# Side-chain changes in an antibody Fv modeled against 7,8-dihydroneopterin aldolase

Target, 7,8-dihydroneopterin aldolase from the PVC group: MESKMDRIFIVDLKVMSLIGVYPEERESPQPLLINVALSCDLHAAGQSDVLEDTIDYHQLERSIVALVEESQVELLEVLAEQIAVLGLADMRVKEVVVRIEKTGALDASRAAAVEVIREQR

Starting Fv: VH: QVQLQQSGPELVRPGVSVKISCKGSGYNFLYSIIHWVKQSHAESLEWIGVILPLVGIINYNQKFKDKATMTVDISSSTAYLELARLTSEDSAIYYCARHELLETEPEYWGQGTLVTVSS VL: DIVMTQTPKFLLVSAGDKVTITCKASQSVEDPLTWYQQKPGQSPKLLIYYSDDRHTGVPDRFTGSGYGTDFTFTISTVQAEDLAVYFCQQLYLPPYTFGGGTKVEIK

The predicted pose of the binder on its target:
Amino acid sequence: MESKMDRIFIVDLKVMSLIGVYPEERESPQPLLINVALSCDLHAAGQSDVLEDTIDYHQLERSIVALVEESQVELLEVLAEQIAVLGLADMRVKEVVVRIEKTGALDASRAAAVEVIREQR
Amino acid sequence: QVQLQQSGPELVRPGVSVKISCKGSGYNFLYSIIHWVKQSHAESLEWIGVILPLVGIINYNQKFKDKATMTVDISSSTAYLELARLTSEDSAIYYCARHELLETEPEYWGQGTLVTVSS
Amino acid sequence: DIVMTQTPKFLLVSAGDKVTITCKASQSVEDPLTWYQQKPGQSPKLLIYYSDDRHTGVPDRFTGSGYGTDFTFTISTVQAEDLAVYFCQQLYLPPYTFGGGTKVEIK
């Protein structure tokens, strides 16, 4: 059984994006709700109280916003993959989970969503 | 086959700027991390910084913040390092190196670019 | 900045000898610690990543170990082709600093 690892979360990041394959979706941005979990060891930062010993999630949030706002991709899966790449850029991150919800995409449901899980190489 | 091909040697006078290129082939450039490294002599390697082609995120070693500018051109799979206001202390071999984040491709280094700053 | 202290600076050995090189970090770098080989006139080549994982195609005689601050790189039976400068680099916290290198020469 693998040891559980500490996590940092970016919770309910709201960003407007051109997303989807239908013509009307290519013409106007839609709101996406993004959640990111970063698995990493937080013990050092918890002991040292030094910013450098933890993941810079503020920088990561800014990078995600920039990526998503400029995105021309059609599939949530591609966007989730790209966000995972950003989460893994810090070698201290051992695993990233990215969940993207496209609100209003379904008639009888609150959202359509994808979730990708990627490990550090 | 993954390859990183760097531009040729530069012999320049002090005060001039130089721009080194690093062209990649055989891998997904967009999902790479590109590092730049300076080698002043056989036992002196210094990390200059890193750039992510996907979003252009740049992290510089503070020592090089006012000296170096890293950029990428995704369409040509090329990373660039510009060194400003050169002095003799900038004479070195400069390497680009690539890390793979989502593929099993190994880390690769360019062949190096010799920069010589003459008086 | 995390200082990587690499020892020894120089080794002169015979083919078949065991080579041991150490890197000590000024603070914990956990396990993203890499080892490179740079043969004369060549670029650095990755041998070991995450302290103890051999890169694809690297011979079994090259091994790494360690976690935190103390790291060891070993060539179990050195061969003439192993003449090179060896470097460690921590990839834990920017700036991603290198050790000072170990030049290995074969008699």
């Amino acid at each position: 059984m693998e040891s559980k690892m500490d996590r940092i979360f970016i919770v309910d990041l709201k960003v407007m994006s051109l997303i989807g394959v239908y013509p009307e979706e290519r013409e106007s941005p839609q709101p996406l709700l993004i959640n990111v979990a970063l698995s990493c060891d937080l013990h050092a930062a918890g002991q040292s109280d030094v910013l450098e010993d933890t993941i810079d999630y503020h920088q990561l949030e800014r990078s995600i916003v920039a990526l998503v706002e400029e995105s021309q991709v059609e599939l949530l899966e591609v966007l989730a993959e790209q966000i995972a790449v950003l989460g893994l850029a810090d070698m201290r991150v051992k695993e990233v989970v990215v969940r993207i919800e496209k609100t209003g995409a379904l008639d009888a449901s609150r959202a359509a969503a994808v979730e990708v899980i990627r490990e550090q190489r | 086959q993954v390859q990183l091909q760097q531009s040729g040697p530069e012999l320049v006078r002090p005060g001039v700027s130089v721009k080194i290129s690093c062209k990649g082939s055989g891998y997904n450039f967009l999902y790479s991390i590109i590092h730049w490294v300076k080698q002043s002599h056989a036992e002196s390697l210094e990390w200059i910084g890193v750039i992510l082609p996907l979003v252009g995120i740049i992290n510089y070693n503070q020592k090089f913040k006012d000296k170096a500018t890293m950029t990428v051109d995704i369409s040509s799979s090329t990373a660039y390092l510009e060194l400003a206001r050169l002095t003799s202390e900038d004479s070195a071999i400069y390497y680009c190196a690539r890390h793979e984040l989502l593929e099993t491709e190994p880390e690769y280094w360019g062949q190096g670019t010799l920069v010589t700053v003459s008086s | 900045d995390i200082v990587m202290t690499q020892t020894p600076k120089f080794l002169l050995v015979s083919a078949g000898d065991k080579v041991t090189i150490t890197c000590k970090a000024s603070q914990s770098v956990e396990d993203p610690l890499t080892w490179y080989q740079q043969k004369p006139g060549q670029s650095p080549k990755l041998l070991i990543y995450y302290s103890d994982d051999r890169h694809t195609g690297v011979p079994d005689r090259f091994t790494g170990s360690g976690y935190g601050t103390d790291f060891t790189f070993t060539i179990s039976t050195v061969q003439a082709e192993d003449l090179a400068v060896y470097f460690c680099q921590q990839l834990y916290l920017p700036p991603y600093t290198f050790g000072g290198g170990t030049k290995v020469e074969i008699k």

Numbering is sequential along each chain. Antibody residues are labeled heavy or light; all others belong to the target. The heavy chain initially covers a largely nonpolar helical surface around Leu67, Val85, Leu86, Leu88 and Ala89. The light chain meets Met91 and its charged surroundings, including Asp41, Glu52, Arg92 and Lys94.

All structures and binding outcomes here are computed, and none comes from an assay. Each variant is built on the template, meaning the best design so far.

## Heavy Ile57 to Phe and Leu102 to Ala; light Glu30 to Ile and Leu93 to Ile

Heavy Ile57 grazes Ser63 and Leu86, and heavy Leu102 lies against Glu81, Val85 and Arg118. Light Glu30 sits near Asp41, and light Leu93 meets Glu52. Modeled together, these changes appear to impair binding severely, and the template stands. No reliable pose emerges. Shortening heavy Leu102 may remove useful packing, but its effect is not isolated.

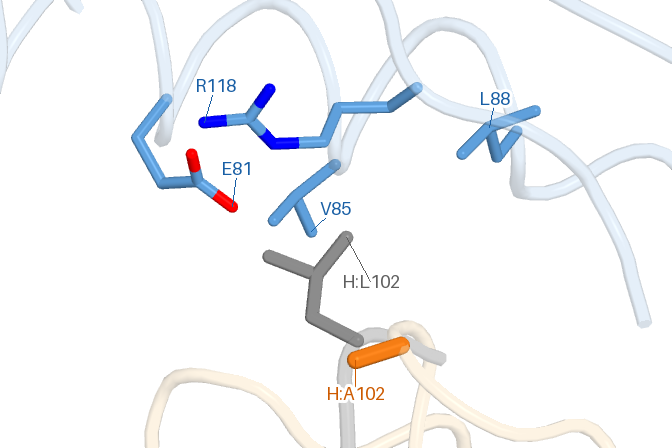
Heavy Leu102 to Ala, with the old side chain gray, the new one orange, and target Glu81, Val85, Leu88 and Arg118 blue. In every panel, a dashed line is a polar contact in that particular model; some don't hold up in repeat predictions, and the text doesn't count them.

## Light Glu30 to Gln

Light Glu30, in CDR-L1, holds a negative charge close to that of Asp41. The predicted outcome is a gain of affinity, and this variant becomes the template. Glutamine rests against Asp41, probably because a neutral amide removes the repulsion while preserving size and polarity.

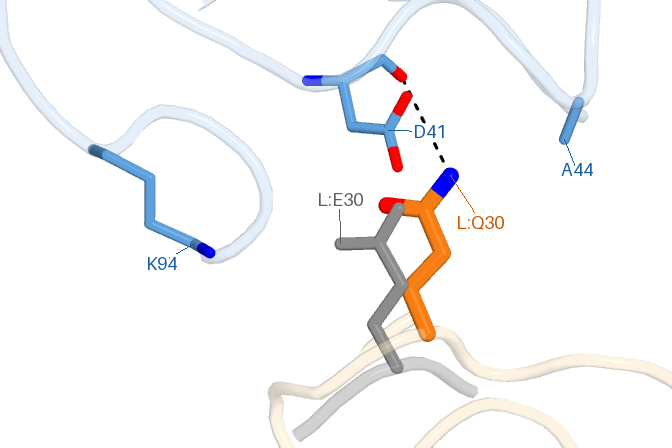
Light Glu30 to Gln, with target Asp41, Ala44 and Lys94.

## Heavy Leu54 to Asn

Heavy Leu54, in CDR-H2, nestles among Leu67, Gln82 and Val85. With asparagine in place, predicted binding is far weaker than for the template, which is kept. The complex cannot be modeled with confidence. A shorter, polar side chain is likely a poor match for this hydrophobic patch.

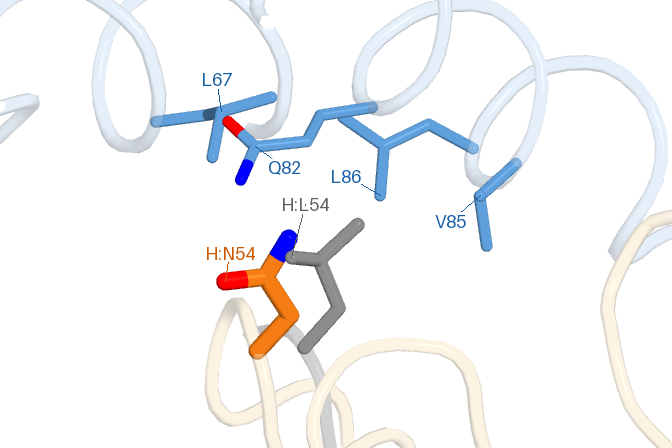
Heavy Leu54 to Asn, with target Leu67, Gln82, Val85 and Leu86.

## Heavy Tyr31 to Asn; light Tyr49 to His, Leu91 to Pro and Leu93 to Met

Heavy Tyr31 covers Glu81, Gln82 and Val85, while light Tyr49, Leu91 and Leu93 touch target Arg121, Met91 and Glu52, respectively. Relative to the template, this set is predicted to disfavor complex formation strongly and is dropped. Its placement is uncertain. Lost aromatic surface or a proline constraining CDR-L3 could contribute, but no single change can be blamed.

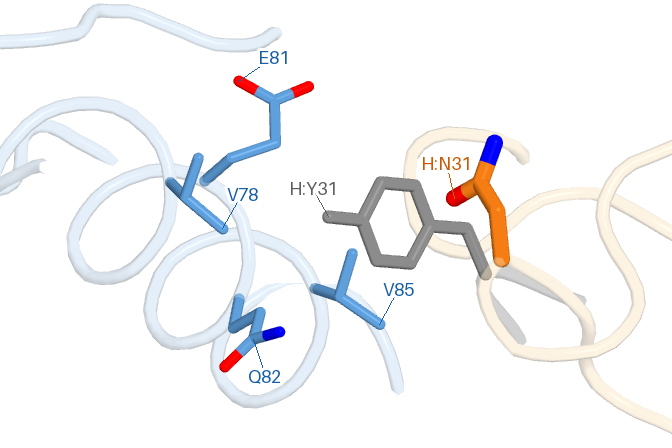
Heavy Tyr31 to Asn, overlaid on the earlier design's pose, with target Val78, Glu81, Gln82 and Val85.

## Light Tyr92 to Phe

Light Tyr92, in CDR-L3, hydrogen-bonds to Asp53 and lies along Arg92, with which it also forms a backbone hydrogen bond. Introducing phenylalanine leaves computed affinity about unchanged, so the template keeps tyrosine. Both interactions with Arg92 survive, suggesting that the lost bond to Asp53 adds little.

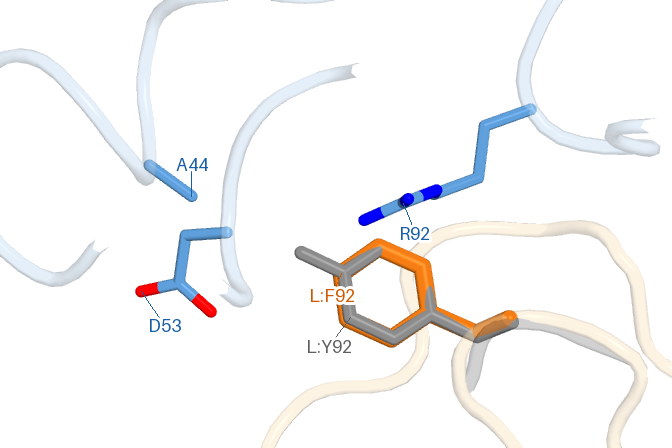
Light Tyr92 to Phe, with target Ala44, Asp53 and Arg92.

## Light Tyr50 to His

Light Tyr50, in CDR-L2, hydrogen-bonds to the Met91 backbone and contacts Met91, Lys94 and Gln120. Swapping in histidine is expected to make a much weaker binder, and tyrosine stays. No dependable pose is found. The smaller ring probably cannot reach the backbone or fill the same space.

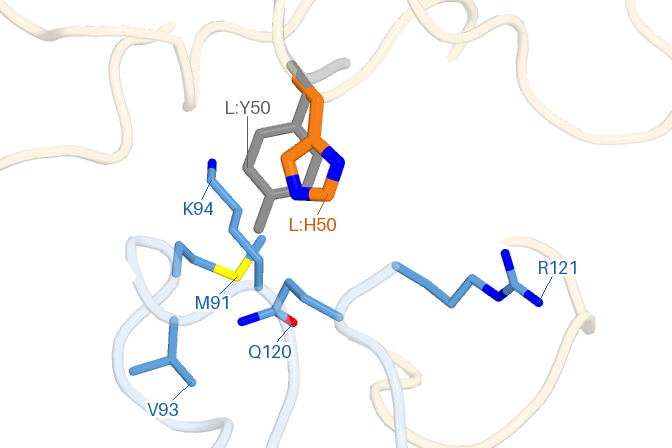
Light Tyr50 to His, with target Met91, Val93, Lys94, Gln120 and Arg121.

## Light Leu93 to Ala

Light Leu93, in CDR-L3, leans on Glu52. When alanine is modeled here, it appears to impair binding greatly and is not adopted. The new contacts cannot be assigned. Leucine may cover the nonpolar stem of Glu52, which a methyl group would struggle to do.

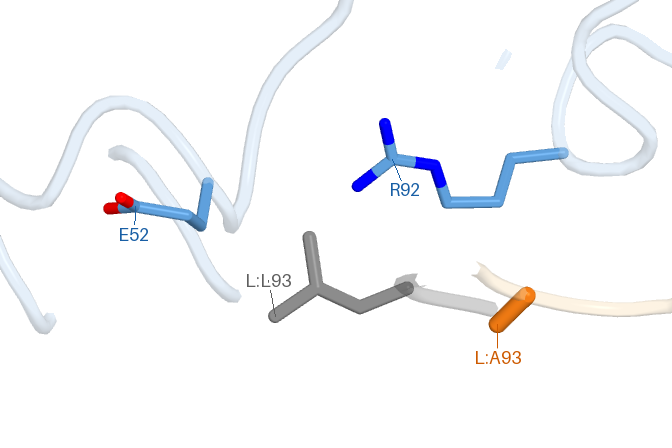
Light Leu93 to Ala, with target Glu52 and Arg92.

## Light Pro32 to Ile

Light Pro32, in CDR-L1, only brushes Met91 and Arg92. The prediction is a gain of affinity, and isoleucine enters the template. It packs against both residues, although heavy His99 loses its contact with Met91. The branched side chain plausibly fills space that proline leaves open.

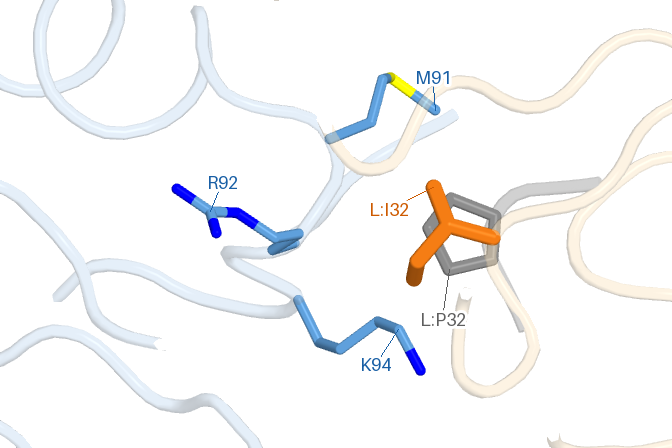
Light Pro32 to Ile, with target Met91, Arg92 and Lys94.

## Heavy Ile57 to Lys; light Leu91 to Gln

Heavy Ile57, in CDR-H2, skims Ser63, and light Leu91, in CDR-L3, contacts Met91. With both changes in place, modeled binding is stronger, and both are carried forward. The lysine grazes Gln59, the glutamine still meets Met91, and heavy Leu101 gains contact with Ala89. A subtle reseating may help, but neither change can be credited alone.

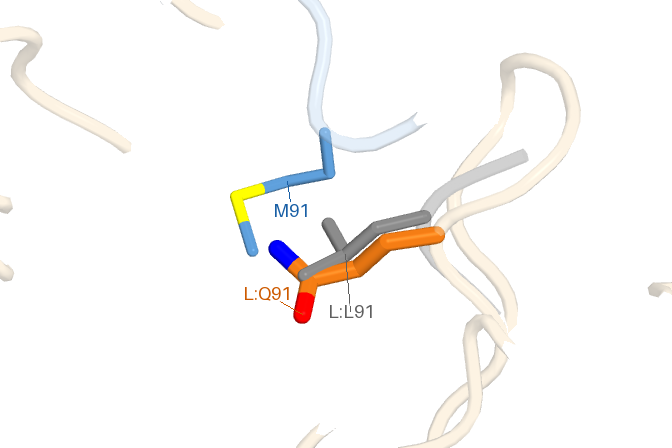
Light Leu91 to Gln, with target Met91.

## Heavy Thr104 to Ser

Heavy Thr104, in CDR-H3, makes marginal contact with Arg121. Relative to the template, serine seems to leave modeled complex formation essentially unaffected, and threonine stays. Serine touches Arg121 just as lightly, so the threonine methyl group probably matters little.

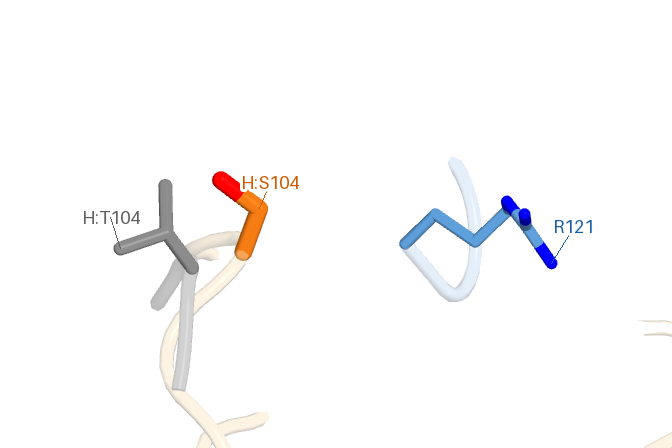
Heavy Thr104 to Ser, with target Arg121.

## Light Gln30 to Lys

Light Gln30 rests on Asp41 and hydrogen-bonds to its backbone. Introducing lysine sharply decreases predicted affinity, so glutamine remains. Lysine still touches Asp41 but forms neither that bond nor a salt bridge. Packing is also lost between heavy Leu101 and Ala89, heavy Leu102 and Val85, and light Tyr50 and Met91. The position seems to suit a neutral amide better than either charge.

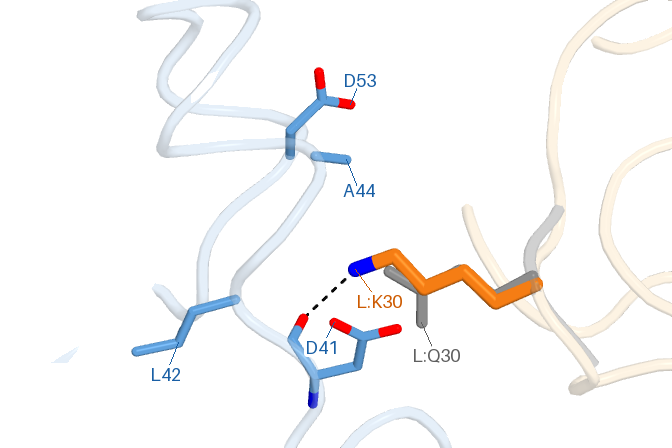
Light Gln30 to Lys, with target Asp41, Leu42, Ala44 and Asp53.

## Heavy Leu102 to Ala; light Ile32 to Phe, Tyr50 to Gly and Tyr92 to Val

Heavy Leu102 contacts Glu81, Val85 and Arg118. Light Ile32 meets Met91 and Arg92, while light Tyr50 and light Tyr92 pack and hydrogen-bond along the same target loop. Swapping in this set is expected to weaken binding greatly, and the template stands. No credible pose results. Removing the light Tyr50 ring is one plausible cause, given the histidine variant, though any of the changes may contribute.

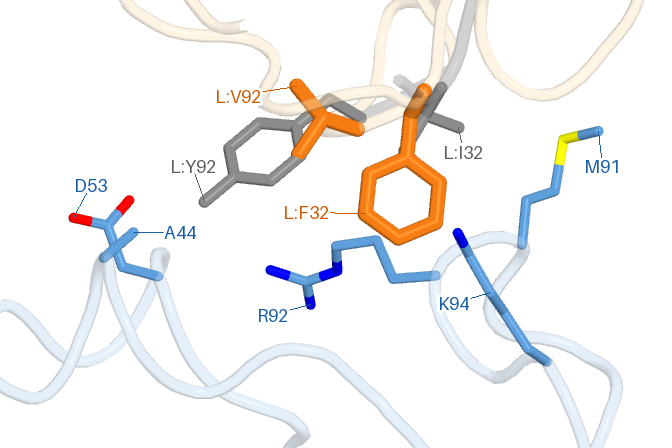
Light Ile32 to Phe and light Tyr92 to Val, with target Ala44, Asp53, Met91, Arg92 and Lys94.

## Heavy Leu101 to Arg

Heavy Leu101, in CDR-H3, sits against Val85, Leu88 and Ala89. Arginine modeled here appears to impair binding and is not retained. It keeps only the Leu88 contact, probably because its charged tip is ill suited to this nonpolar face.

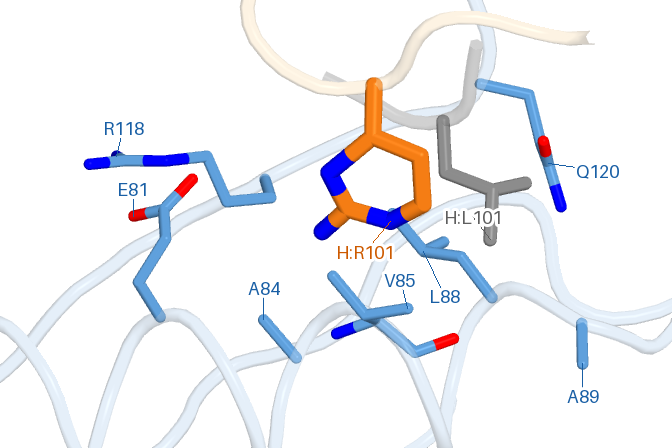
Heavy Leu101 to Arg, with target residues including Val85, Leu88 and Ala89.

## Heavy Tyr31 to Trp and Leu54 to Glu

Heavy Tyr31, in CDR-H1, touches Gln82 and Val85, and heavy Leu54 contacts both, along with Leu67 and Leu86. The predicted outcome is a large loss of affinity, and neither change is kept.

Tryptophan holds the tyrosine's contacts and adds Glu81, whereas glutamate retains only Leu67. Heavy Leu101 loses Ala89 and heavy Leu102 loses Val85. Arg121 gains a hydrogen bond from heavy His99 and a salt bridge with heavy Glu107, evidently without compensating. Charge in the hydrophobic patch is the likelier cause, echoing the asparagine variant, but tryptophan is not tested alone.

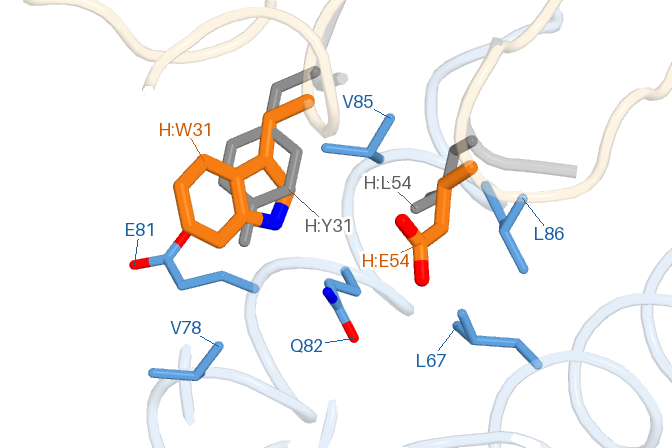
Heavy Tyr31 to Trp and heavy Leu54 to Glu, with target Leu67, Val78, Glu81, Gln82, Val85 and Leu86.

## Heavy Ile33 to Leu

Heavy Ile33, in CDR-H1, scarcely reaches Ala89 in the template. With leucine in place, computed binding is stronger, and the change is adopted. Leucine settles onto Ala89, and heavy Leu52 gains contact with Val85. Moving the branch point outward likely improves the fit.

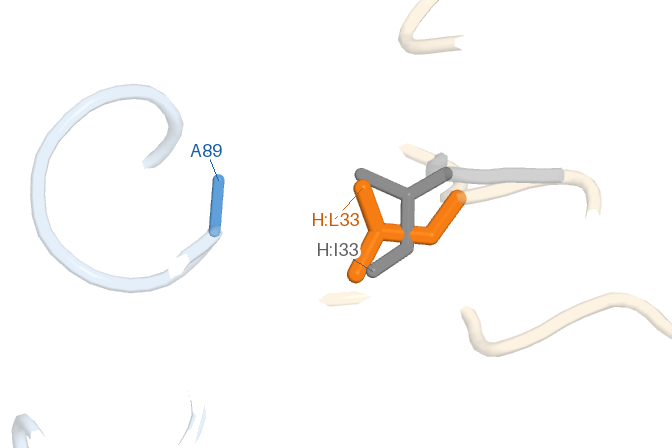
Heavy Ile33 to Leu, with target Ala89.

## Heavy Pro53 to Val, Val55 to Ile and Thr104 to Ser; light Asp53 to Asn

Heavy Val55 contacts Leu67 and Leu86, and heavy Thr104 now rests on Arg121. Heavy Pro53 and light Asp53 make no persistent target contact. Relative to the template, the combination is predicted to favor complex formation, and it is carried forward.

Heavy Ile55 keeps only Leu86, heavy Ser104 grazes Arg121, and heavy Leu52 shifts from Val85 to Ala89. Heavy Val53 and light Asn53 still lack steady partners. These contacts do not explain the gain.

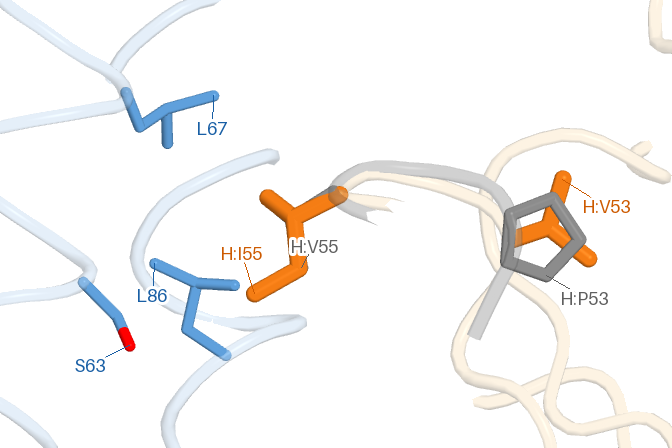
Heavy Val55 to Ile and heavy Pro53 to Val, with target Ser63, Leu67 and Leu86.

## The resulting design

The best design overall: VH: QVQLQQSGPELVRPGVSVKISCKGSGYNFLYSLIHWVKQSHAESLEWIGVILVLIGKINYNQKFKDKATMTVDISSSTAYLELARLTSEDSAIYYCARHELLESEPEYWGQGTLVTVSS VL: DIVMTQTPKFLLVSAGDKVTITCKASQSVQDILTWYQQKPGQSPKLLIYYSDNRHTGVPDRFTGSGYGTDFTFTISTVQAEDLAVYFCQQQYLPPYTFGGGTKVEIK

Its heavy chain carries Ile33 to Leu, Pro53 to Val, Val55 to Ile, Ile57 to Lys and Thr104 to Ser. Its light chain carries Glu30 to Gln, Pro32 to Ile, Asp53 to Asn and Leu91 to Gln. It is predicted to bind far better than the starting Fv, with a confidently modeled interface.

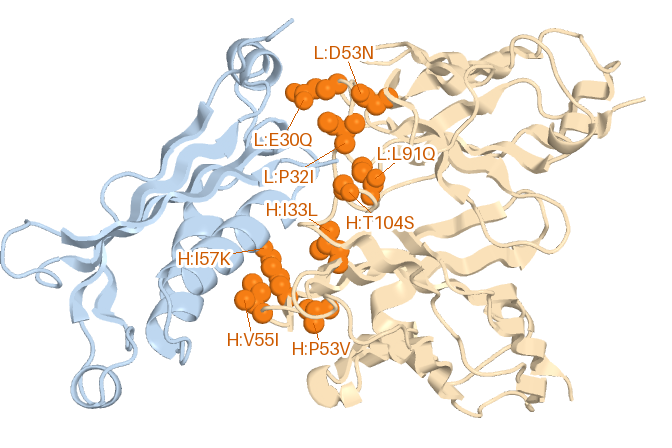
The final complex, with the target pale blue, the binder pale orange and side chains that differ from the start as orange spheres.

## What the predictions favor

On the helical surface, the predictions favor aliphatic side chains: heavy Leu54 against Leu67, Val85 and Leu86, heavy Leu101 against Val85, Leu88 and Ala89, and heavy Leu33 on Ala89. Heavy Tyr31 and heavy Leu102 extend this packing, although neither is varied alone.

Around the Met91 loop, they favor light Ile32 for packing and light Tyr50 for its ring and backbone hydrogen bond. Light position 92 accepts tyrosine or phenylalanine against Arg92. Nearby, light Leu93 supplies bulk against Glu52, neutral light Gln30 suits Asp41, and light Asp31, never varied, forms a salt bridge with Lys94.

They disfavor polar or charged replacements at heavy 54 and heavy 101, smaller side chains at light 50 and light 93, and either charge at light 30, even one that looks complementary to the target.